# A nanobody at the surface of ScpB

The starting design was a 118-residue nanobody that sat with all three CDR loops against a largely hydrophobic patch of helices and loops on ScpB, an SMC-Scp complex subunit from Candidatus Falkowbacteria. All structures and binding effects described here were computed rather than measured, and could be mistaken.

Target sequence: MNLKAQLESLLFVSIKPLSLKELAAALNVKPKDAETALEELAADYQRADSGLALIKNNNQYQLTTHEKHAALVKDFLKTETSGELSQPSLEALTIIAYRGPISKLALEKIRGINCSLIIRNLLMRGLIEEKFEKTKQENFYTVSLDFVRFLGLHSVSELPDYEKLHRAEEINEALVDQIIELASSVNE

Starting nanobody: QVQLVESGGGLVQPGGSLRLSCVASGFISGLSMMNWFRQAPGKEREFVAGVGTGIPFIYYADSVKGRFTVSRDDAKNTVYLQMNSLKPEDTGVYYCKRNRWRVPDALWGQGTQVTVSS

The predicted pose of the binder on its target:
């Protein structure tokens, strides 16, 4: 059994830090054995002069790019943050603008698709913000203040038909279509 | 570099219509707002209407809602302002402006004159 390689795989696919307990449970091993393997993995990344690093903070582990490459990564991502949005991302941004604060699950129910990558991209671009809601124990999303200013608004409530679209009791296909159609190009 | 050129202004009677165009002379990509402003003689420049490029947002000043429609044609790099039911108080020089997301390079056109009088 290659426990170190298994841990690496789980950390690679995870979008968030994982605790020792979570990692040990996922692989059905003792926490001490997982910890030893994680220490070994961290040392391997250090010795290999890797572009990646294993970070431990508050008993959580995460693979990330090595901090020595921070300027490179920042410059690369800057070129990604001003470009065009995919149609699914555009639709998600529109829904978040009118229905925020909104959870990932609520957004996915409206869209009928997994929104994890979409949300990550919108966060990276600075178009939306994430806030943990303690009473509901989950993250909620709103458009960012910078984005509201970019639109020329003082508040998201100034969007066209905001009160109607924000306060609708139910989300249905017609309401979603109305929100999305606001962006349509007109060609002659 | 990129330039914005407005056209379509002119003299029109009250109740008439005009269609303004704002043509970008270079490639416009990414997330941006294309806004129309106007300035009457002796007054400050005021917002009229705006439309997103790459985002689905359209806005109108209260004074023009229901009378003006903004639209765009991405193939021609053009934004239009359709002005109906024109009033003398709509008289002024109309400018288009582009702001890009995360780029501090707001760009203005030269303006086109609109005069509404009998």

Numbering runs sequentially along each chain, not by an antibody scheme. In CDR1, Leu31 made a backbone-to-backbone hydrogen bond with target Ser82. CDR2 laid Ile55, Pro56, Phe57 and Tyr59 across nonpolar surface, while CDR3 set Trp101 against target Phe147 and Phe150, and its Arg102 formed a salt bridge with target Asp146. Each variant was built on the best design so far, called the template.

## The hydrophobic patch and its rim

The P56V, F57W variant was predicted to be a weaker binder than the template. In CDR2, Pro56 had rested on target Leu90, whereas valine met Ser184. Tryptophan kept Phe57's contacts with target Phe147, Leu151 and Leu159 but traded Ala97 for Thr94, and binder Leu31 lost its backbone hydrogen bond. Either the larger ring or the loss of proline's rigidity could have been responsible.

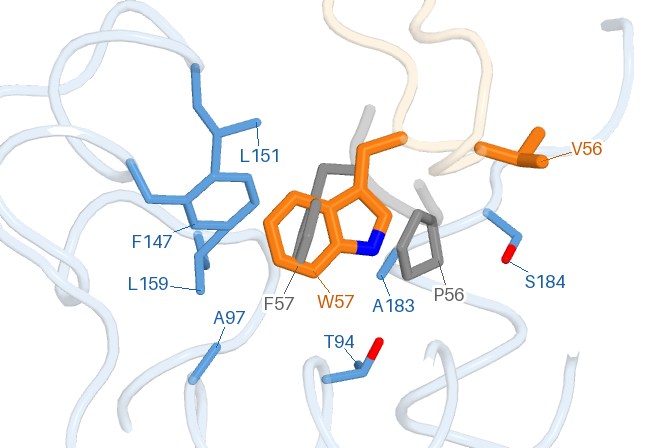
P56V and F57W near target Thr94, Ala97, Phe147 and Ser184, with old side chains gray, new ones orange and target residues blue. Dashes in these pictures mark polar contacts in a single prediction; the description keeps to bonds found in a majority of the models.

Modelling estimated that M33F with N99L greatly diminished binding. Met33 in CDR1 had lain against target Phe150 and Leu151, while Asn99 in CDR3 only grazed Phe150. The variant could not be placed reliably. A rigid ring may not fit where flexible methionine did, but neither mutation was tested alone.

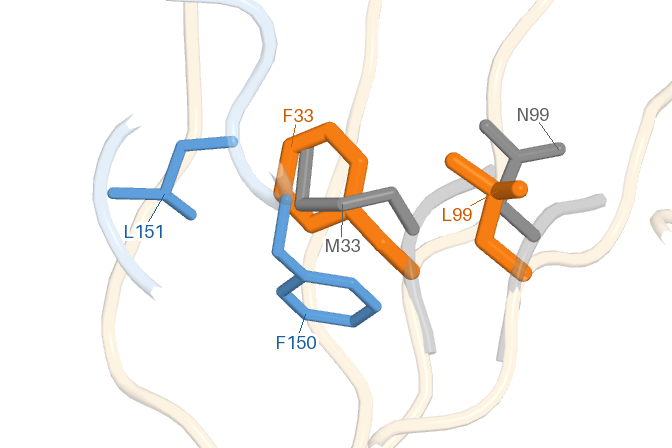
M33F and N99L beside target Phe150 and Leu151.

The T53R variant, built on the same template, was computed to be neither stronger nor weaker. Thr53 in CDR2 had made no lasting contact, and arginine reached target Glu84 to form a salt bridge. Such a pair may only just repay the cost of shedding water and ordering a long side chain. The mutation was not kept.

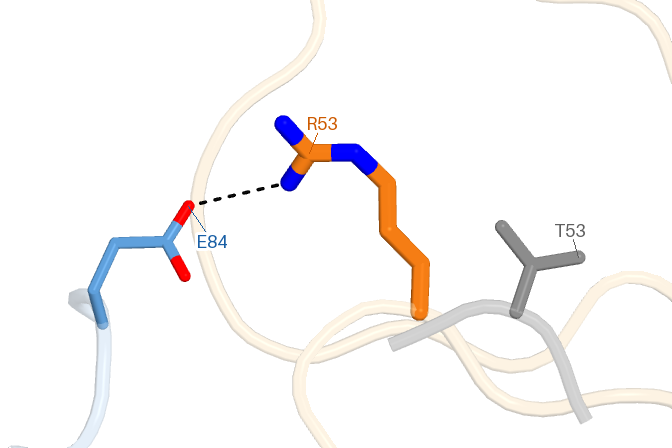
T53R with target Glu84.

With F57Y and I58V in CDR2, the nanobody was expected to bind less tightly. Phe57 had nestled among target Ala97, Phe147, Leu151 and Leu159, while Ile58 brushed target Pro160 and Leu182. No dependable pose emerged. Burying a hydroxyl in such greasy surroundings could be costly, although the valine may have contributed.

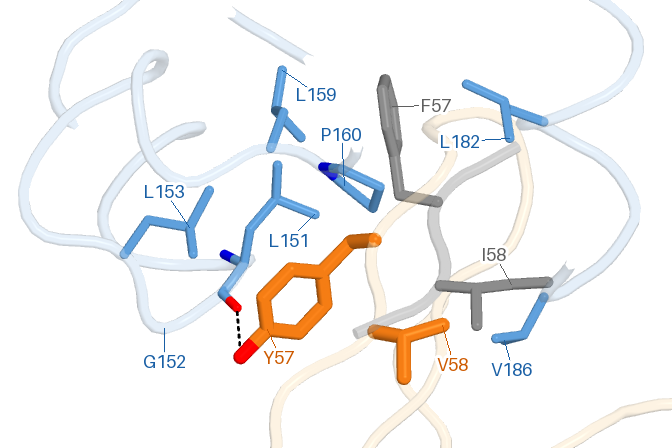
F57Y and I58V near target Leu151, Leu159, Pro160 and Leu182.

For F57L alone, predicted binding was far lower, and the complex had no well-defined arrangement. Leucine is hydrophobic too, so this template probably depended on the size or flat face of the ring lying between target Ala97 and Leu151.

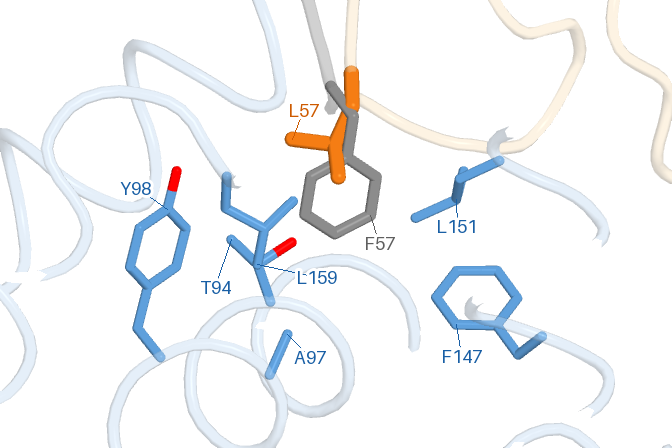
F57L among target Ala97, Phe147, Leu151 and Leu159.

Next came S29Y with S32F in CDR1, giving a looser binder in the model. Ser29 had skimmed target Glu84, and Ser32 target Phe150. Both aromatic replacements remained in glancing contact, while binder Tyr59 lost target Pro160. The added bulk apparently found nowhere useful to settle.

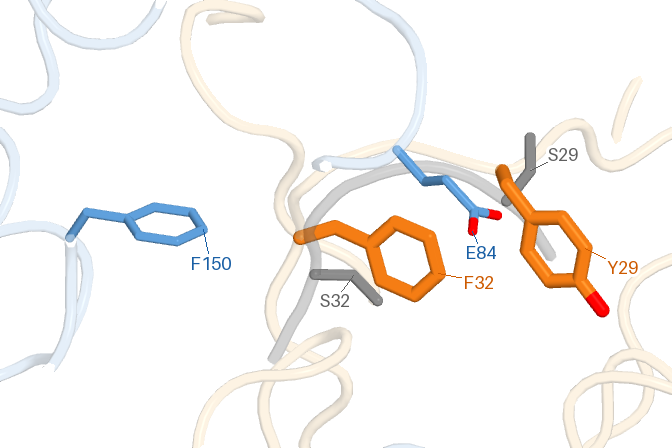
S29Y and S32F with target Glu84 and Phe150.

The S32G, I55A variant was a weaker binder than the template by prediction, and its placement was uncertain. Ser32 had made little contact, but Ile55 in CDR2 had leaned on target Phe147 and Phe150. Alanine would cover less of those rings, and glycine might also have loosened CDR1.

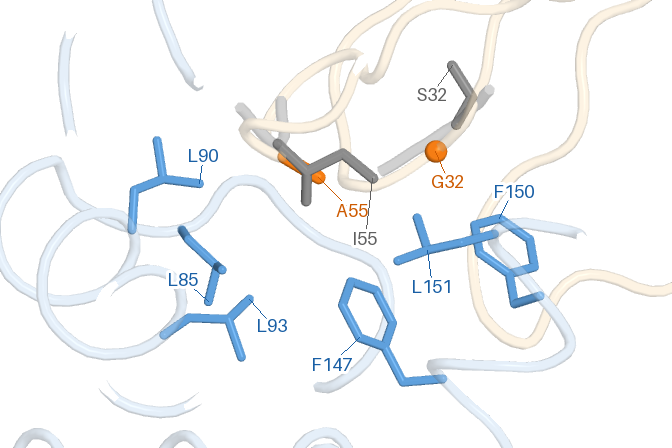
S32G and I55A near target Leu90, Phe147 and Phe150.

The calculations indicated that R100P left binding about the same. This CDR3 position only grazed target Phe150 with either side chain, suggesting that its charge mattered little. Binder Ile55 gained contact with target Leu90 to no evident benefit, and the template stayed unchanged.

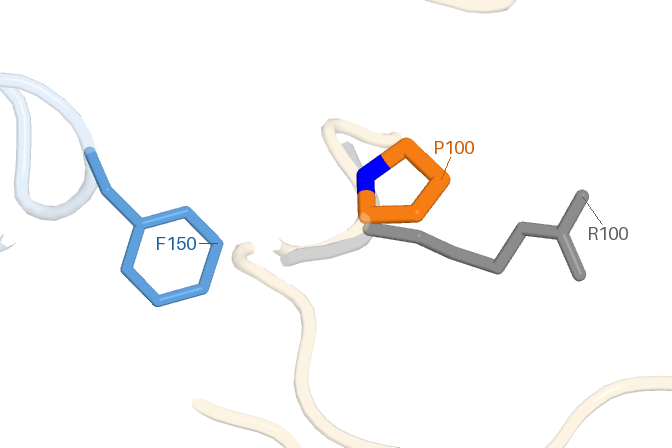
R100P beside target Phe150.

The G30N, L31I variant, still built on the starting design, was modelled as neither stronger nor weaker. Where Gly30 had hardly met the target, asparagine lay against its Gly83 and Glu84 and hydrogen-bonded to the Gly83 backbone. Isoleucine retained Leu31's contacts with target Leu85 and Leu127 and added Phe150, but lacked the bond to Ser82. Gains and losses may have cancelled, and the pair was not carried forward.

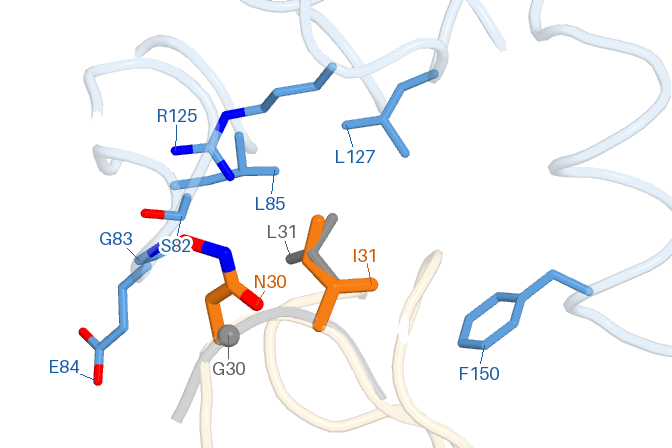
G30N and L31I near target Gly83, Glu84, Leu85 and Phe150, with the old binder laid onto the new pose.

## CDR2 beside the target's Gly152 loop

With Y59R, the nanobody was expected to bind more tightly, and this became the template. Tyr59 had spread over target Leu151, Leu153, Leu159 and Pro160. Arginine instead ran along Gly152 and Leu153 and hydrogen-bonded to the Gly152 backbone. An aliphatic stem ending in hydrogen-bond donors plausibly suited this mix of nonpolar side chain and accessible carbonyl. The gain came even though binder Leu31 lost its bond to target Ser82.

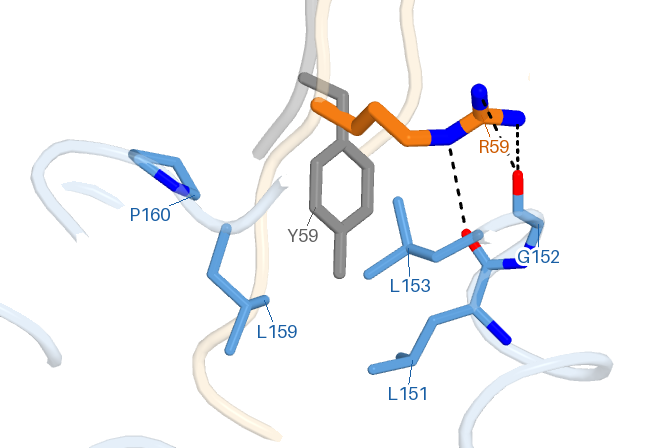
Y59R with target Leu151, Gly152, Leu153, Leu159 and Pro160.

## The aromatic contacts of CDR3 and CDR2

For W101T, computed binding was far lower than for the new template, with no trustworthy pose. Trp101 had covered target Gly126, Leu127, Asp146, Phe147 and Phe150 while hydrogen-bonding to the Arg125 backbone. An indole offers a broad surface and a donor together, and threonine was probably too small to replace it.

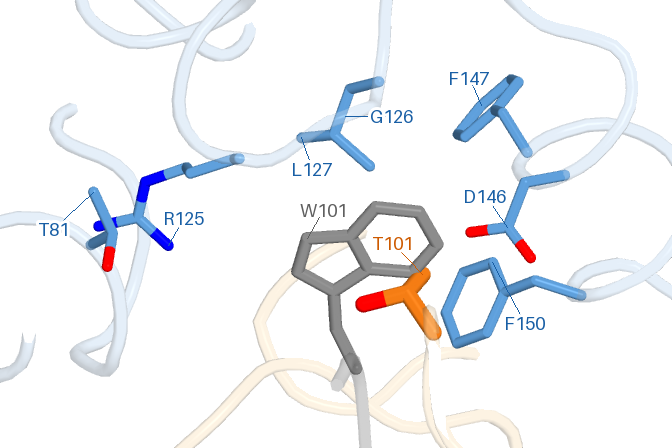
W101T among target Arg125, Leu127, Asp146, Phe147 and Phe150.

Pairing P56L with W101T gave what was predicted to be a much looser binder, again without a settled placement. In this template, Pro56 had touched target Leu90 and Ile180. Losing the tryptophan could account for the result by itself, so leucine's own effect remained unclear.

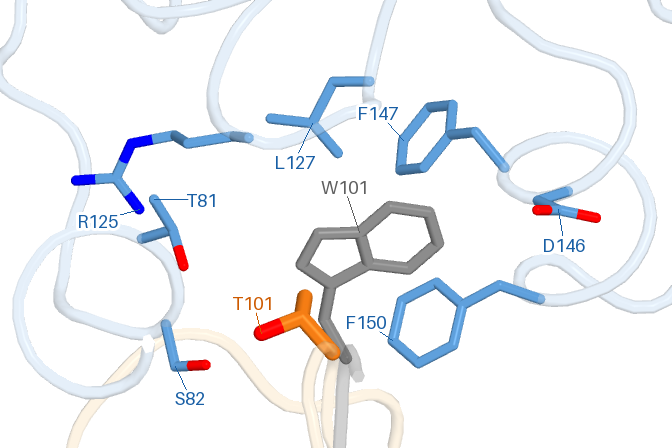
W101T near target Arg125, Phe147 and Phe150, with the variant laid onto the earlier design's pose.

The F57T variant was little different from the template in predicted binding and was not kept. Threonine gave up the ring's contacts with target Ala97, Phe147 and Leu159, retained Leu151 and added Leu153. The nanobody shifted: its Leu31 reached target Leu93 and Phe147, its Ser29 met target Glu84, and its Ile55 left target Phe150. The new CDR1 contacts may have compensated, making the ring dispensable in this setting.

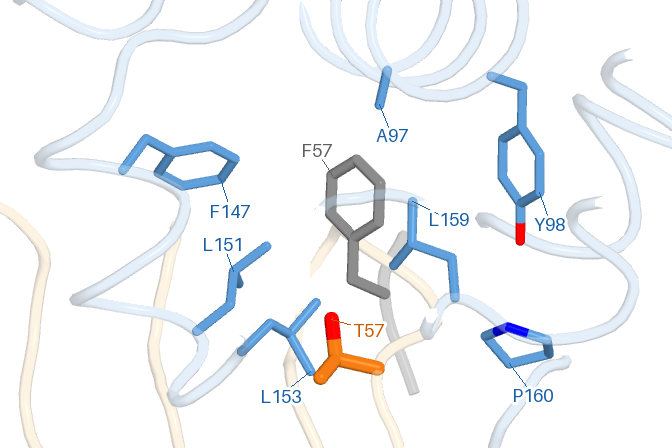
F57T among target Ala97, Phe147, Leu151, Leu153 and Leu159.

Modelling estimated that F57L with R102D diminished binding. Leucine, like threonine, met target Leu151 and Leu153 in a shifted pose. Binder Leu31 gained target Phe147 and Phe150, while binder Ile55 lost the latter. In CDR3, Arg102 had only brushed target Met124 and Arg125 in this template, and aspartate brushed Thr81 and Arg125. A negative charge might be unwelcome near target Asp146, but the contacts did not single out either mutation.

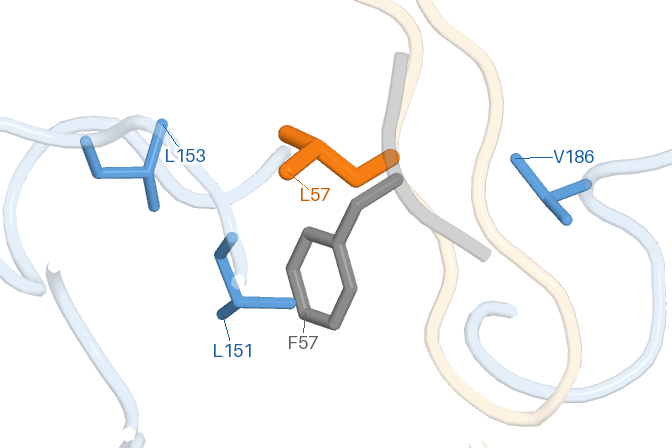
F57L near target Leu151, Leu153 and Val186, with the old binder laid onto the new pose.

The G30K, W101N variant, also built on the Arg59 template, was computed to be much the weaker binder and could not be positioned with confidence. Gly30 had merely skimmed target Ser82 and Glu84. Asparagine can donate a hydrogen bond but cannot match Trp101's cover of target Phe147 and Phe150. That seemed the likelier cause, though lysine was never tested alone.

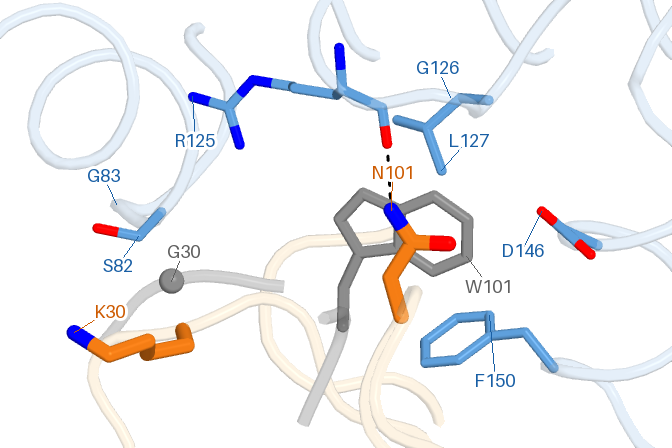
G30K and W101N with target Ser82, Arg125, Leu127 and Phe150.

## The flanks at target Leu85 and Leu153

With L31I alone, the nanobody was expected to bind more tightly, and the mutation joined the template. This CDR1 residue kept target Leu85 and Leu127 and gained Phe150, which binder Ile55 relinquished. The β-branched shape may have fitted this hydrophobic edge better. Its earlier, neutral appearance had been alongside binder Asn30 and Tyr59, so the benefit seemed to depend on context.

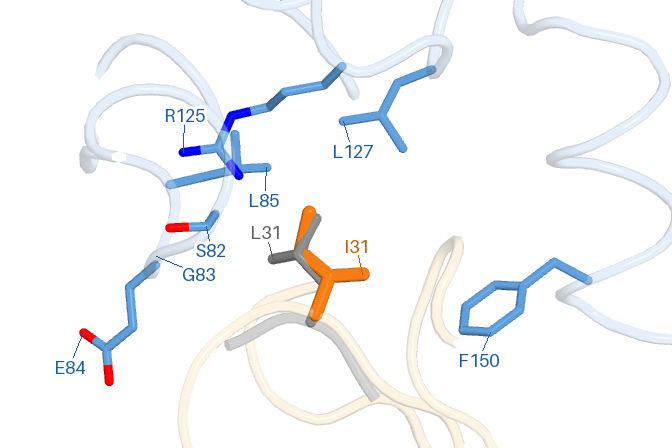
L31I beside target Leu85, Leu127 and Phe150.

For R59S with A106P, predicted binding was higher, and both were kept. Serine stayed against target Leu153 and hydrogen-bonded to the backbone of Leu151, where arginine had used Gly152. Position 106 in CDR3 made no persistent contact before or after, though proline might have stiffened the loop. Binder Ile31 regained the backbone bond to target Ser82 but lost Leu127, binder Phe57 added target Thr94, and binder Asn99 settled against target Phe150. Neither mutation could be credited separately.

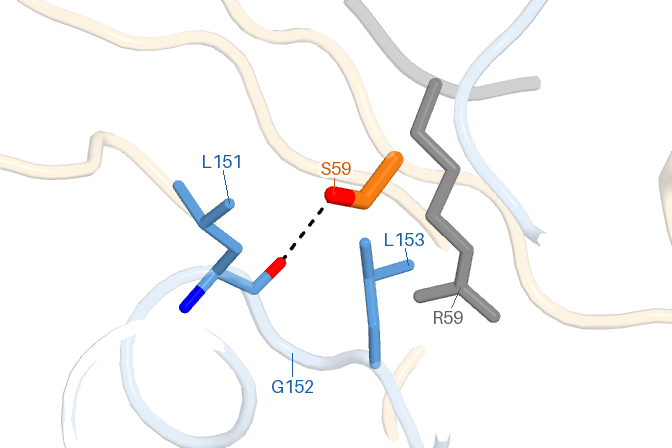
R59S with target Leu151, Gly152 and Leu153.

## The interface as a whole

The best design carried L31I, Y59S (by way of arginine) and A106P. It was predicted to bind far better than the start, with a confidently modelled interface.

Final nanobody: QVQLVESGGGLVQPGGSLRLSCVASGFISGISMMNWFRQAPGKEREFVAGVGTGIPFISYADSVKGRFTVSRDDAKNTVYLQMNSLKPEDTGVYYCKRNRWRVPDPLWGQGTQVTVSS

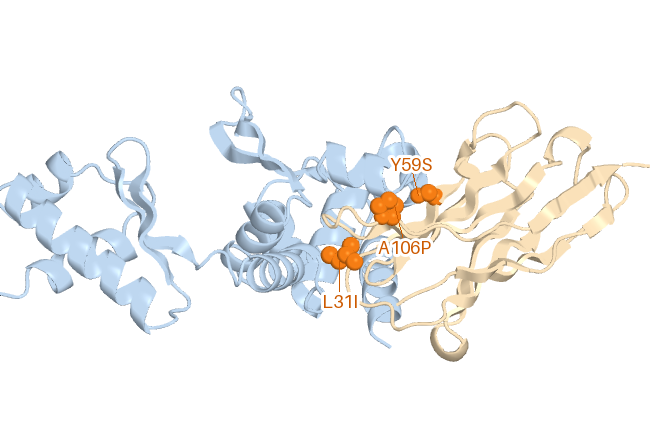
The final complex, with the target pale blue, the binder pale orange and side chains that differ from the start as orange spheres.

The predictions favored hydrophobic cover over target Phe147, Phe150 and Leu151, edged by hydrogen bonds to the target's backbone. The clearest requirement on the binder was the broad indole of Trp101, since every variant lacking it fared far worse. Phenylalanine was never bettered at position 57, although threonine matched it in a shifted pose. Nonpolar Met33 and Ile55 also looked worth keeping, on the evidence of paired mutations only. At the flanks, the models preferred isoleucine at 31 and a side chain at 59 able to bond to the backbone of target Leu151 or Gly152.

They argued against shrinking Trp101 or placing leucine at 57 and, less directly, against larger rings at 57 or aromatic bulk at 29, 32 and 33. New polar contacts with target Gly83 and Glu84 brought no evident gain in predicted binding.